Researcher: The target is a bacterial polymerase nucleotidyl transferase domain-containing protein: MNKNEVMQLLNSLSPDYARFGVKSIGLFGSMARDEARIDSDIDILVEFKDTPTFDSYMNLKFYLEDLLGRNVDLVEKETLHPSLCSNVESELIEIAALPTVFRRHIGK

The starting binder is a nanobody, numbered sequentially along its chain: EVQLVESGGGLVQTGDSLRLSCAASGSTISTYSVAWFRQAPGKQRELVARVLSNGGTFYADFAKVRFTISRDTAKQTVYLQMSSLRPEDTAVYYCAVFRGPDSYWGQGTQVTVSS

The predicted pose of the binder on its target:
Amino acid sequence: MNKNEVMQLLNSLSPDYARFGVKSIGLFGSMARDEARIDSDIDILVEFKDTPTFDSYMNLKFYLEDLLGRNVDLVEKETLHPSLCSNVESELIEIAALPTVFRRHIGK
Amino acid sequence: EVQLVESGGGLVQTGDSLRLSCAASGSTISTYSVAWFRQAPGKQRELVARVLSNGGTFYADFAKVRFTISRDTAKQTVYLQMSSLRPEDTAVYYCAVFRGPDSYWGQGTQVTVSS
Repeated sequence: MNKNEVMQLLNSLSPDYARFGVKSIGLFGSMARDEARIDSDIDILVEFKDTPTFDSYMNLKFYLEDLLGRNVDLVEKETLHPSLCSNVESELIEIAALPTVFRRHIGK
Repeated sequence: EVQLVESGGGLVQTGDSLRLSCAASGSTISTYSVAWFRQAPGKQRELVARVLSNGGTFYADFAKVRFTISRDTAKQTVYLQMSSLRPEDTAVYYCAVFRGPDSYWGQGTQVTVSS
């Protein structure tokens, strides 16, 4: 599974993210850089509208894993270590959020 | 509605094996992924292993060598085979199903590993 296939699957869920309390969500890490191995985890950065509960966090993580068939390392933006922020931001590919009419591809 | 019942816990010694069972209502095991979690006193709940509806499996790092998750879809039961048990494996073990924004948990089964 490559970056484009992952992004297509993640974008197909755009109507559902609000049910999970998601404010924004994006791909980063080796998959976003097209450097993922066949067994690589998929790194997802998420921002929730409110502080998630254990259940709401695990709900989103497992929902994404079921869709992608791969382990998802779901990272909450508010808990991201400051030393990692610039690296994550430089490679982040944000999923188009509704009602946004403009799509962006980070790294272009 | 999803109902989950764990069984098979108990008091064992270091080095022993146990098999936990999670019986699920209806066709839950065939439809949704099922996960085993554990929670030791004073610690956060942590994922142990997960089996997907398609049969794929995921394991936490501490579980990859010593634990095996499996399922029997005819009996609608998920198993956790635990080997080479250590005192740090002492916890309440829960099975859980996450379906969309909803979560369903069993009541848990206690595993106690004495030195």

Where do they meet?

Modeller: Mainly on a helical face of the target, where hydrophobic Phe54, Met58 and Phe62 lie among acidic Asp55, Glu65 and Asp66, beside a loop holding Gly69, Arg70 and Asn71. All structures and outcomes here are computed, with no experimental measurements. Each mutant is compared with the reference, the best design so far.

Researcher: How does the binder edit phenylalanine 58 to leucine look for binding?

Modeller: Unremarkable, with predicted binding about unchanged. In CDR2, Phe58 lies against the target's Glu65 and loop, while leucine reaches only Glu65. The ring's extra coverage seems dispensable.

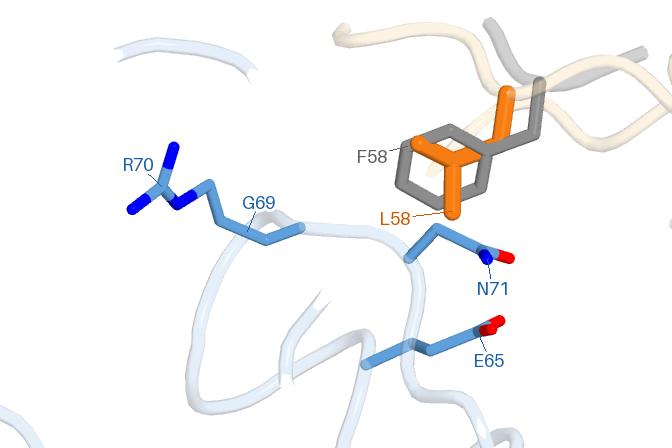
Phenylalanine 58 to leucine near target Glu65, Gly69, Arg70 and Asn71, with the old side chain gray, the new orange and target residues blue. Dashes in these pictures mark polar contacts in a single prediction; a bond that most other predictions lack is treated as absent in the text.

Researcher: Can you tell me how binding shifts, if at all, with proline 101 to serine plus serine 103 to histidine?

Modeller: It hardly shifts in the prediction. In CDR3, Ser101 keeps proline's backbone hydrogen bond to target Asn59. His103 keeps serine's bond to target Asp55 and adds one to Asn59, without evident benefit.

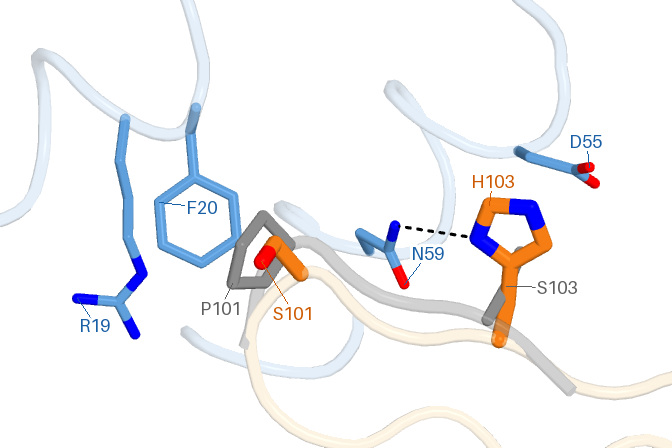
Serine 103 to histidine and proline 101 to serine, with target Arg19, Phe20, Asp55 and Asn59.

Researcher: Predict the effect of serine 103 to phenylalanine on complex formation.

Modeller: It is predicted to be favoured, and this becomes the reference. The ring gives up the Asp55 hydrogen bond to rest on target Met58, Asn59 and Phe62. Covering that largely hydrophobic surface may outweigh this loss and that of binder Ser33's bond to Asp66.

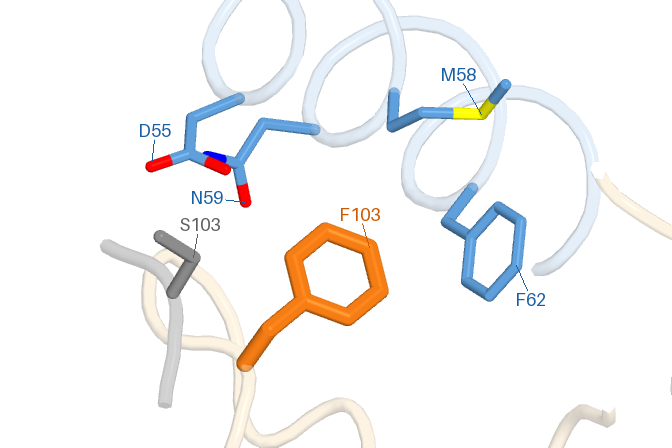
Serine 103 to phenylalanine, with target Asp55, Met58, Asn59 and Phe62.

Researcher: How does serine 33 to valine with glycine 56 to asparagine look?

Modeller: Promising: predicted binding improves, and both edits carry forward. In CDR1, Ser33 only grazes target Phe62 and Asp66, whereas valine nestles against them. Asn56 hydrogen-bonds to the backbone of target Gly69, where glycine has no lasting contact. Binder Arg50 also trades its Asp66 salt bridge and Phe62 backbone bond for a bond to Asn71, nearing the like-charged Lys61. This mutant alone cannot divide the credit.

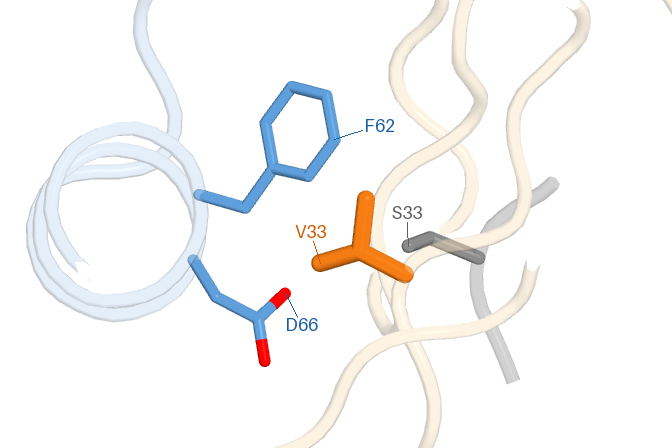
Serine 33 to valine, with target Phe62 and Asp66.

Researcher: Does binding shift with serine 53 to asparagine plus phenylalanine 98 to tyrosine?

Modeller: It shifts sharply downward in the prediction, leaving no reliable binding geometry. In the reference, CDR2's Ser53 hydrogen-bonds to target Asp66 through backbone and side chain, and CDR3's Phe98 sits on Met58, Asn59 and Phe62. A longer amide or an added hydroxyl could disturb either fit.

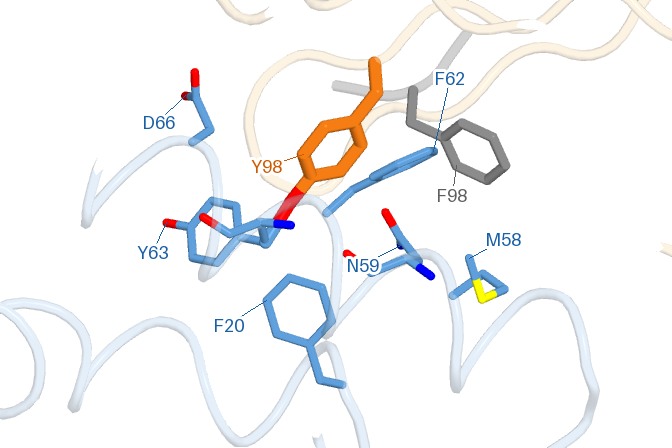
Phenylalanine 98 to tyrosine, with target Phe20, Met58, Asn59, Phe62, Tyr63 and Asp66.

Researcher: Predict the outcome of leucine 52 to phenylalanine with phenylalanine 98 to leucine.

Modeller: Complex formation is predicted to be strongly disfavoured, and the binder's placement is uncertain. CDR2's Leu52 normally fits against target Glu65 and Gly69. A ring might crowd that spot, or Leu98 might cover Phe62 less well; the effects can't be separated.

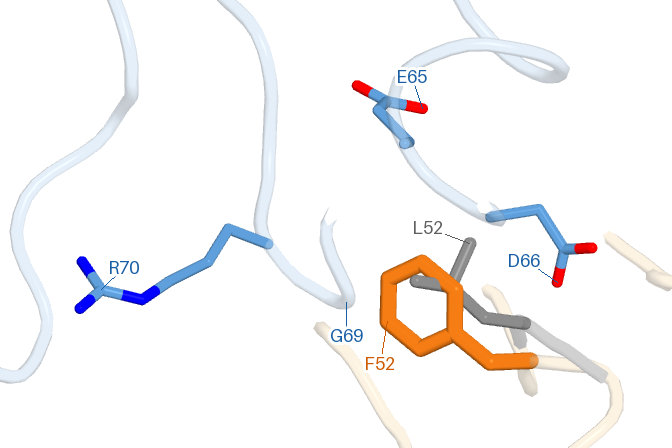
Leucine 52 to phenylalanine, with target Glu65, Asp66, Gly69 and Arg70.

Researcher: How does phenylalanine 58 to leucine look alongside phenylalanine 103 to serine?

Modeller: Promising: modelled binding improves, making this the reference. Leu58 only brushes target Glu65, Arg70 and Asn71, where the ring leans on the latter two. Phe103 by now rests just on Asp55, and serine restores a hydrogen bond there, plausibly suiting a carboxylate better. Binder Pro101 gains contact with Phe20, while Asn56 loses its Gly69 bond. Neither edit gives a gain in this direction when made alone earlier, so context seems to matter.

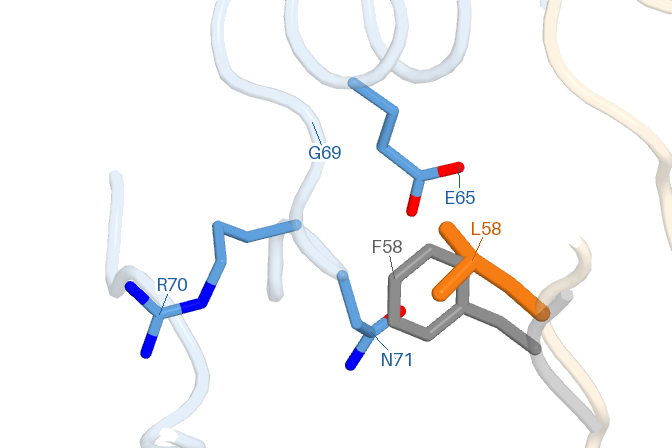
Phenylalanine 58 to leucine, with target Glu65, Gly69, Arg70 and Asn71.

Researcher: Which way does binding shift, if any, with alanine 35 to methionine plus proline 101 to phenylalanine?

Modeller: Far downward, as computed. CDR1's Met35 touches target Phe62 as alanine does, but may be too bulky there. Phe101 reaches Arg19 as well as Phe20 but loses the backbone bond to Asn59. Either could be responsible.

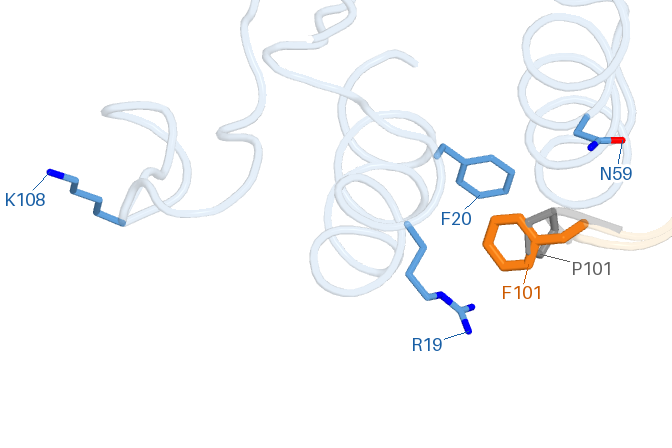
Proline 101 to phenylalanine, with target Arg19, Phe20, Asn59 and Lys108.

Researcher: Predict the effect of valine 34 to leucine with leucine 58 to isoleucine.

Modeller: Complex formation is predicted to be essentially unaffected. Neither residue at binder position 34 keeps contact with the target. Ile58 sits more firmly on Arg70 and Asn71, but extra packing there again seems to matter little.

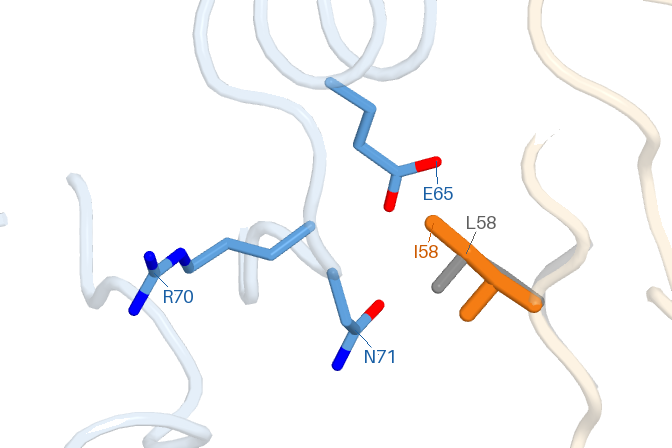
Leucine 58 to isoleucine, with target Glu65, Arg70 and Asn71.

Researcher: How does serine 53 to tyrosine look?

Modeller: Very poor; predicted binding deteriorates greatly. Tyrosine keeps the backbone bond to target Asp66 but replaces the side-chain bond with packing. The binder's Val33, Leu52 and Pro101 also lose contacts, suggesting that a small hydroxyl here helps seat the whole nanobody.

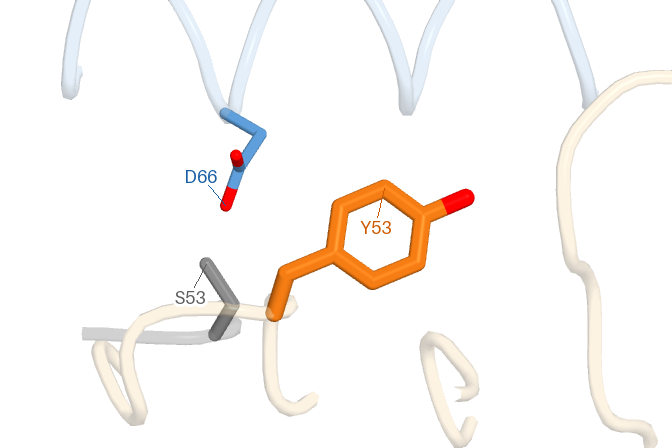
Serine 53 to tyrosine, with target Asp66.

Researcher: Is there a shift with threonine 31 to asparagine plus asparagine 54 to serine?

Modeller: Hardly any is predicted. Binder position 31 stays clear of the target, and position 54 only skims Asp66 either way, so these polar swaps probably have little to disturb.

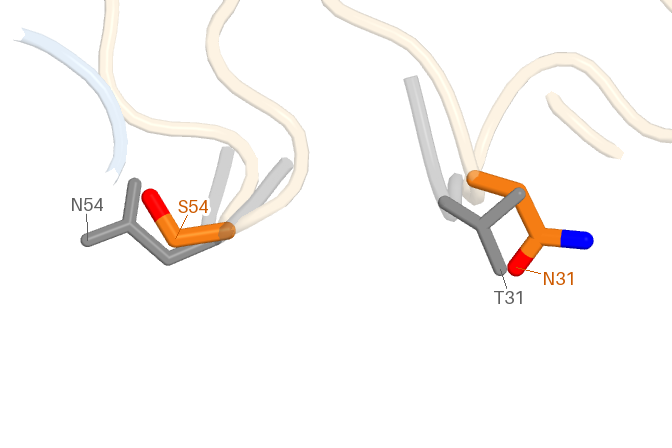
Asparagine 54 to serine and threonine 31 to asparagine, with no target residue close enough to draw.

Researcher: Predict the outcome of serine 53 to glutamate with leucine 58 to aspartate.

Modeller: The complex is predicted to be heavily disfavoured, with no trustworthy arrangement to inspect. The edits put acids where the reference approaches target Asp66 and Glu65, so repulsion is plausible, as is losing serine's hydrogen-bond donor.

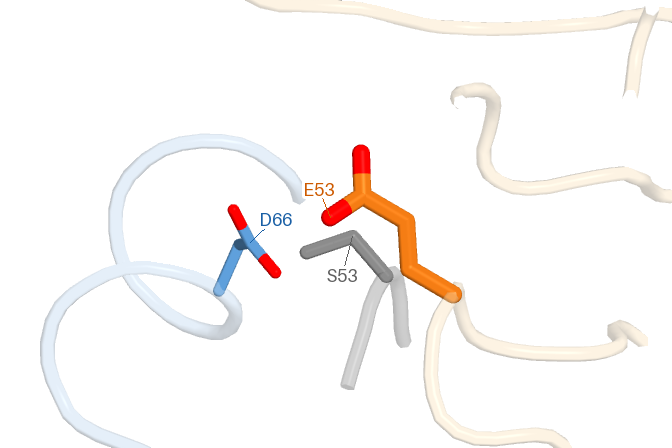
Serine 53 to glutamate, with target Asp66.

Researcher: How does leucine 52 to asparagine look?

Modeller: Poor; predicted binding deteriorates. Asparagine leaves target Glu65 and Gly69 for Asp66, and binder Arg50 loses its bond to Asn71. Leucine's nonpolar shape probably fills the junction of helix and loop better.

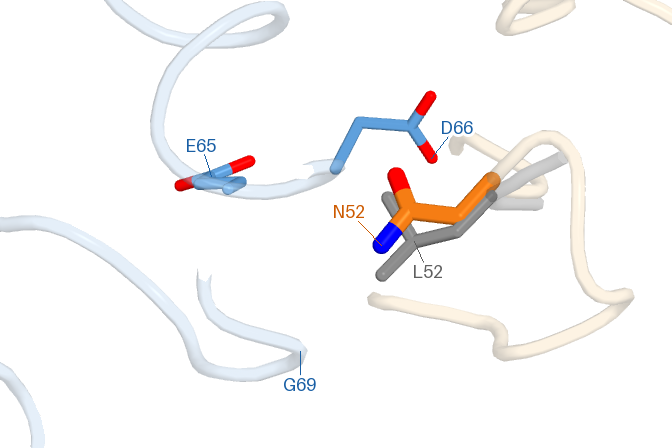
Leucine 52 to asparagine, with target Glu65, Asp66 and Gly69.

Researcher: How does binding shift, if at all, with leucine 58 to glutamate?

Modeller: Steeply downward in the prediction. Leucine's light contacts vanish, binder Ala35 leaves Phe62, and Arg50 loses Asn71. Repulsion from target Glu65 may be responsible, which would fit the aspartate mutant and the tolerance of uncharged hydrophobic residues here.

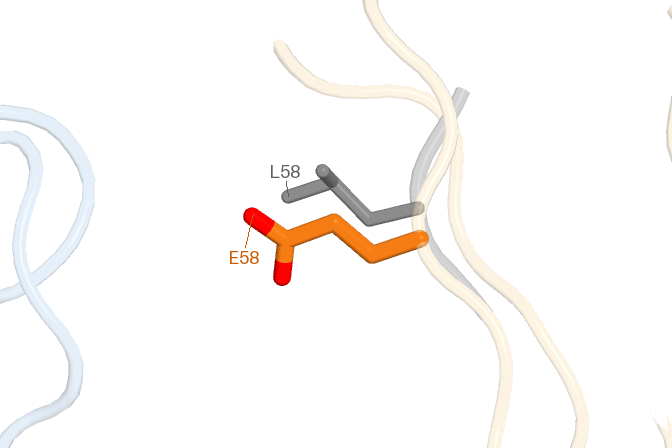
Leucine 58 to glutamate, with the old binder laid onto the new pose and no target residue close enough to draw.

Researcher: Predict the effect of leucine 58 to isoleucine with serine 103 to arginine.

Modeller: It is predicted to leave complex formation much the same. Ile58 again settles against the target loop. Arg103 replaces serine's hydrogen bond to Asp55 with a salt bridge and bonds to Asn59, but binder Pro101 loses Phe20 and Asn59. Gains and losses may cancel.

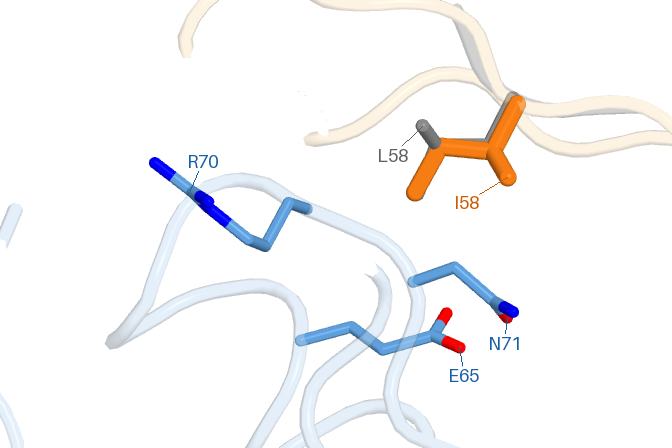
Leucine 58 to isoleucine, with target Glu65, Arg70 and Asn71.

Researcher: How does valine 33 to serine look?

Modeller: Very poor; predicted binding falls a long way. Serine hydrogen-bonds to target Asp66, and binder Arg50 regains its salt bridge there, but valine's packing on Phe62 is gone, as is Leu52's on Glu65. This reversal isolates valine, suggesting its nonpolar contact is worth more than those polar bonds.

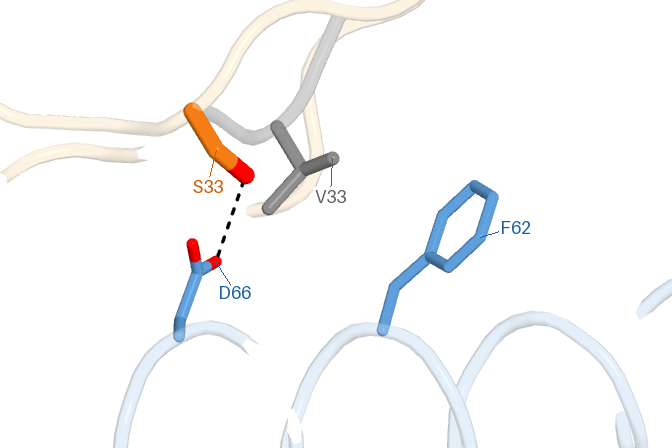
Valine 33 to serine, with target Phe62 and Asp66.

Researcher: Does binding shift with alanine 35 to threonine plus glycine 100 to arginine?

Modeller: It is predicted to drop sharply, with no dependable docking. Ala35 lies against target Phe62, and CDR3's Gly100 passes close to Phe20, Asn59 and Tyr63. Both spots may lack room, but neither edit can be singled out.

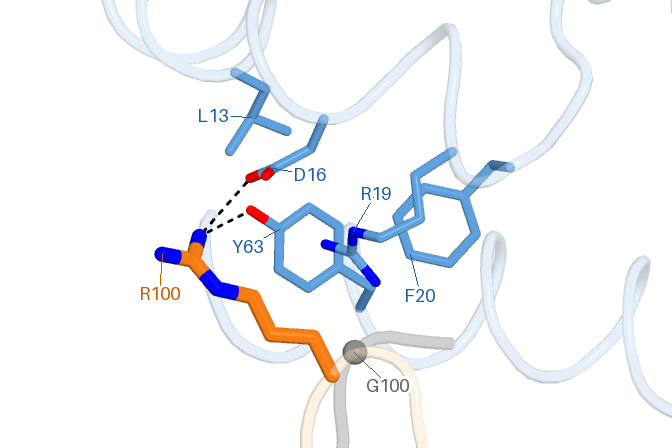
Glycine 100 to arginine, with target Leu13, Asp16, Arg19, Phe20 and Tyr63.

Researcher: Which design is best overall?

Modeller: The one with serine 33 to valine, glycine 56 to asparagine and phenylalanine 58 to leucine, with Ser103 restored. It has a confidently modelled interface and far better predicted binding than the start: EVQLVESGGGLVQTGDSLRLSCAASGSTISTYVVAWFRQAPGKQRELVARVLSNGNTLYADFAKVRFTISRDTAKQTVYLQMSSLRPEDTAVYYCAVFRGPDSYWGQGTQVTVSS

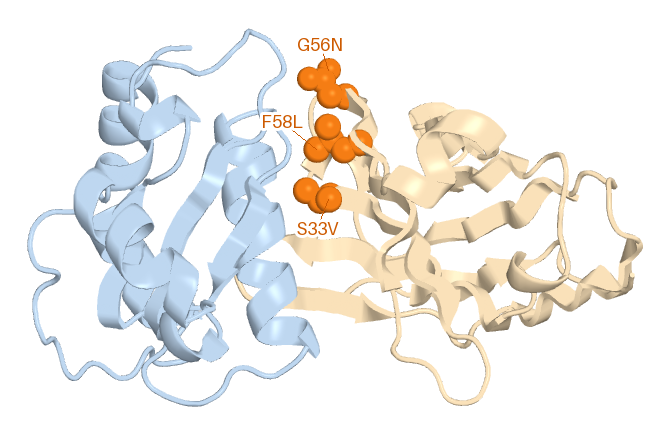
The final complex, with the target pale blue, the binder pale orange and side chains differing from the start as orange spheres.

Researcher: What does this target want from a binder?

Modeller: The predictions favour nonpolar cover for target Phe62, supplied by the binder's Val33, Ala35, Phe37, Leu47 and Phe98. Framework Phe37, Arg45 and Trp105 cover target Phe54, although edits there are untested. Around this core, they favour Leu52 against Glu65 and Gly69, a small hydrogen-bond donor at 53 for Asp66, and an uncharged hydrophobic residue at 58. Binder Arg50 pairs with Glu65 and Pro101 meets Phe20 and Asn59, while position 103 accepts varied side chains, with serine sufficient for Asp55.

They disfavour acids facing Glu65 and Asp66, bulk at 53, and the polar replacements tried at 33 and 52. Enlarging Ala35 or Gly100, or replacing Phe98, also looks risky, though that evidence comes only from paired edits.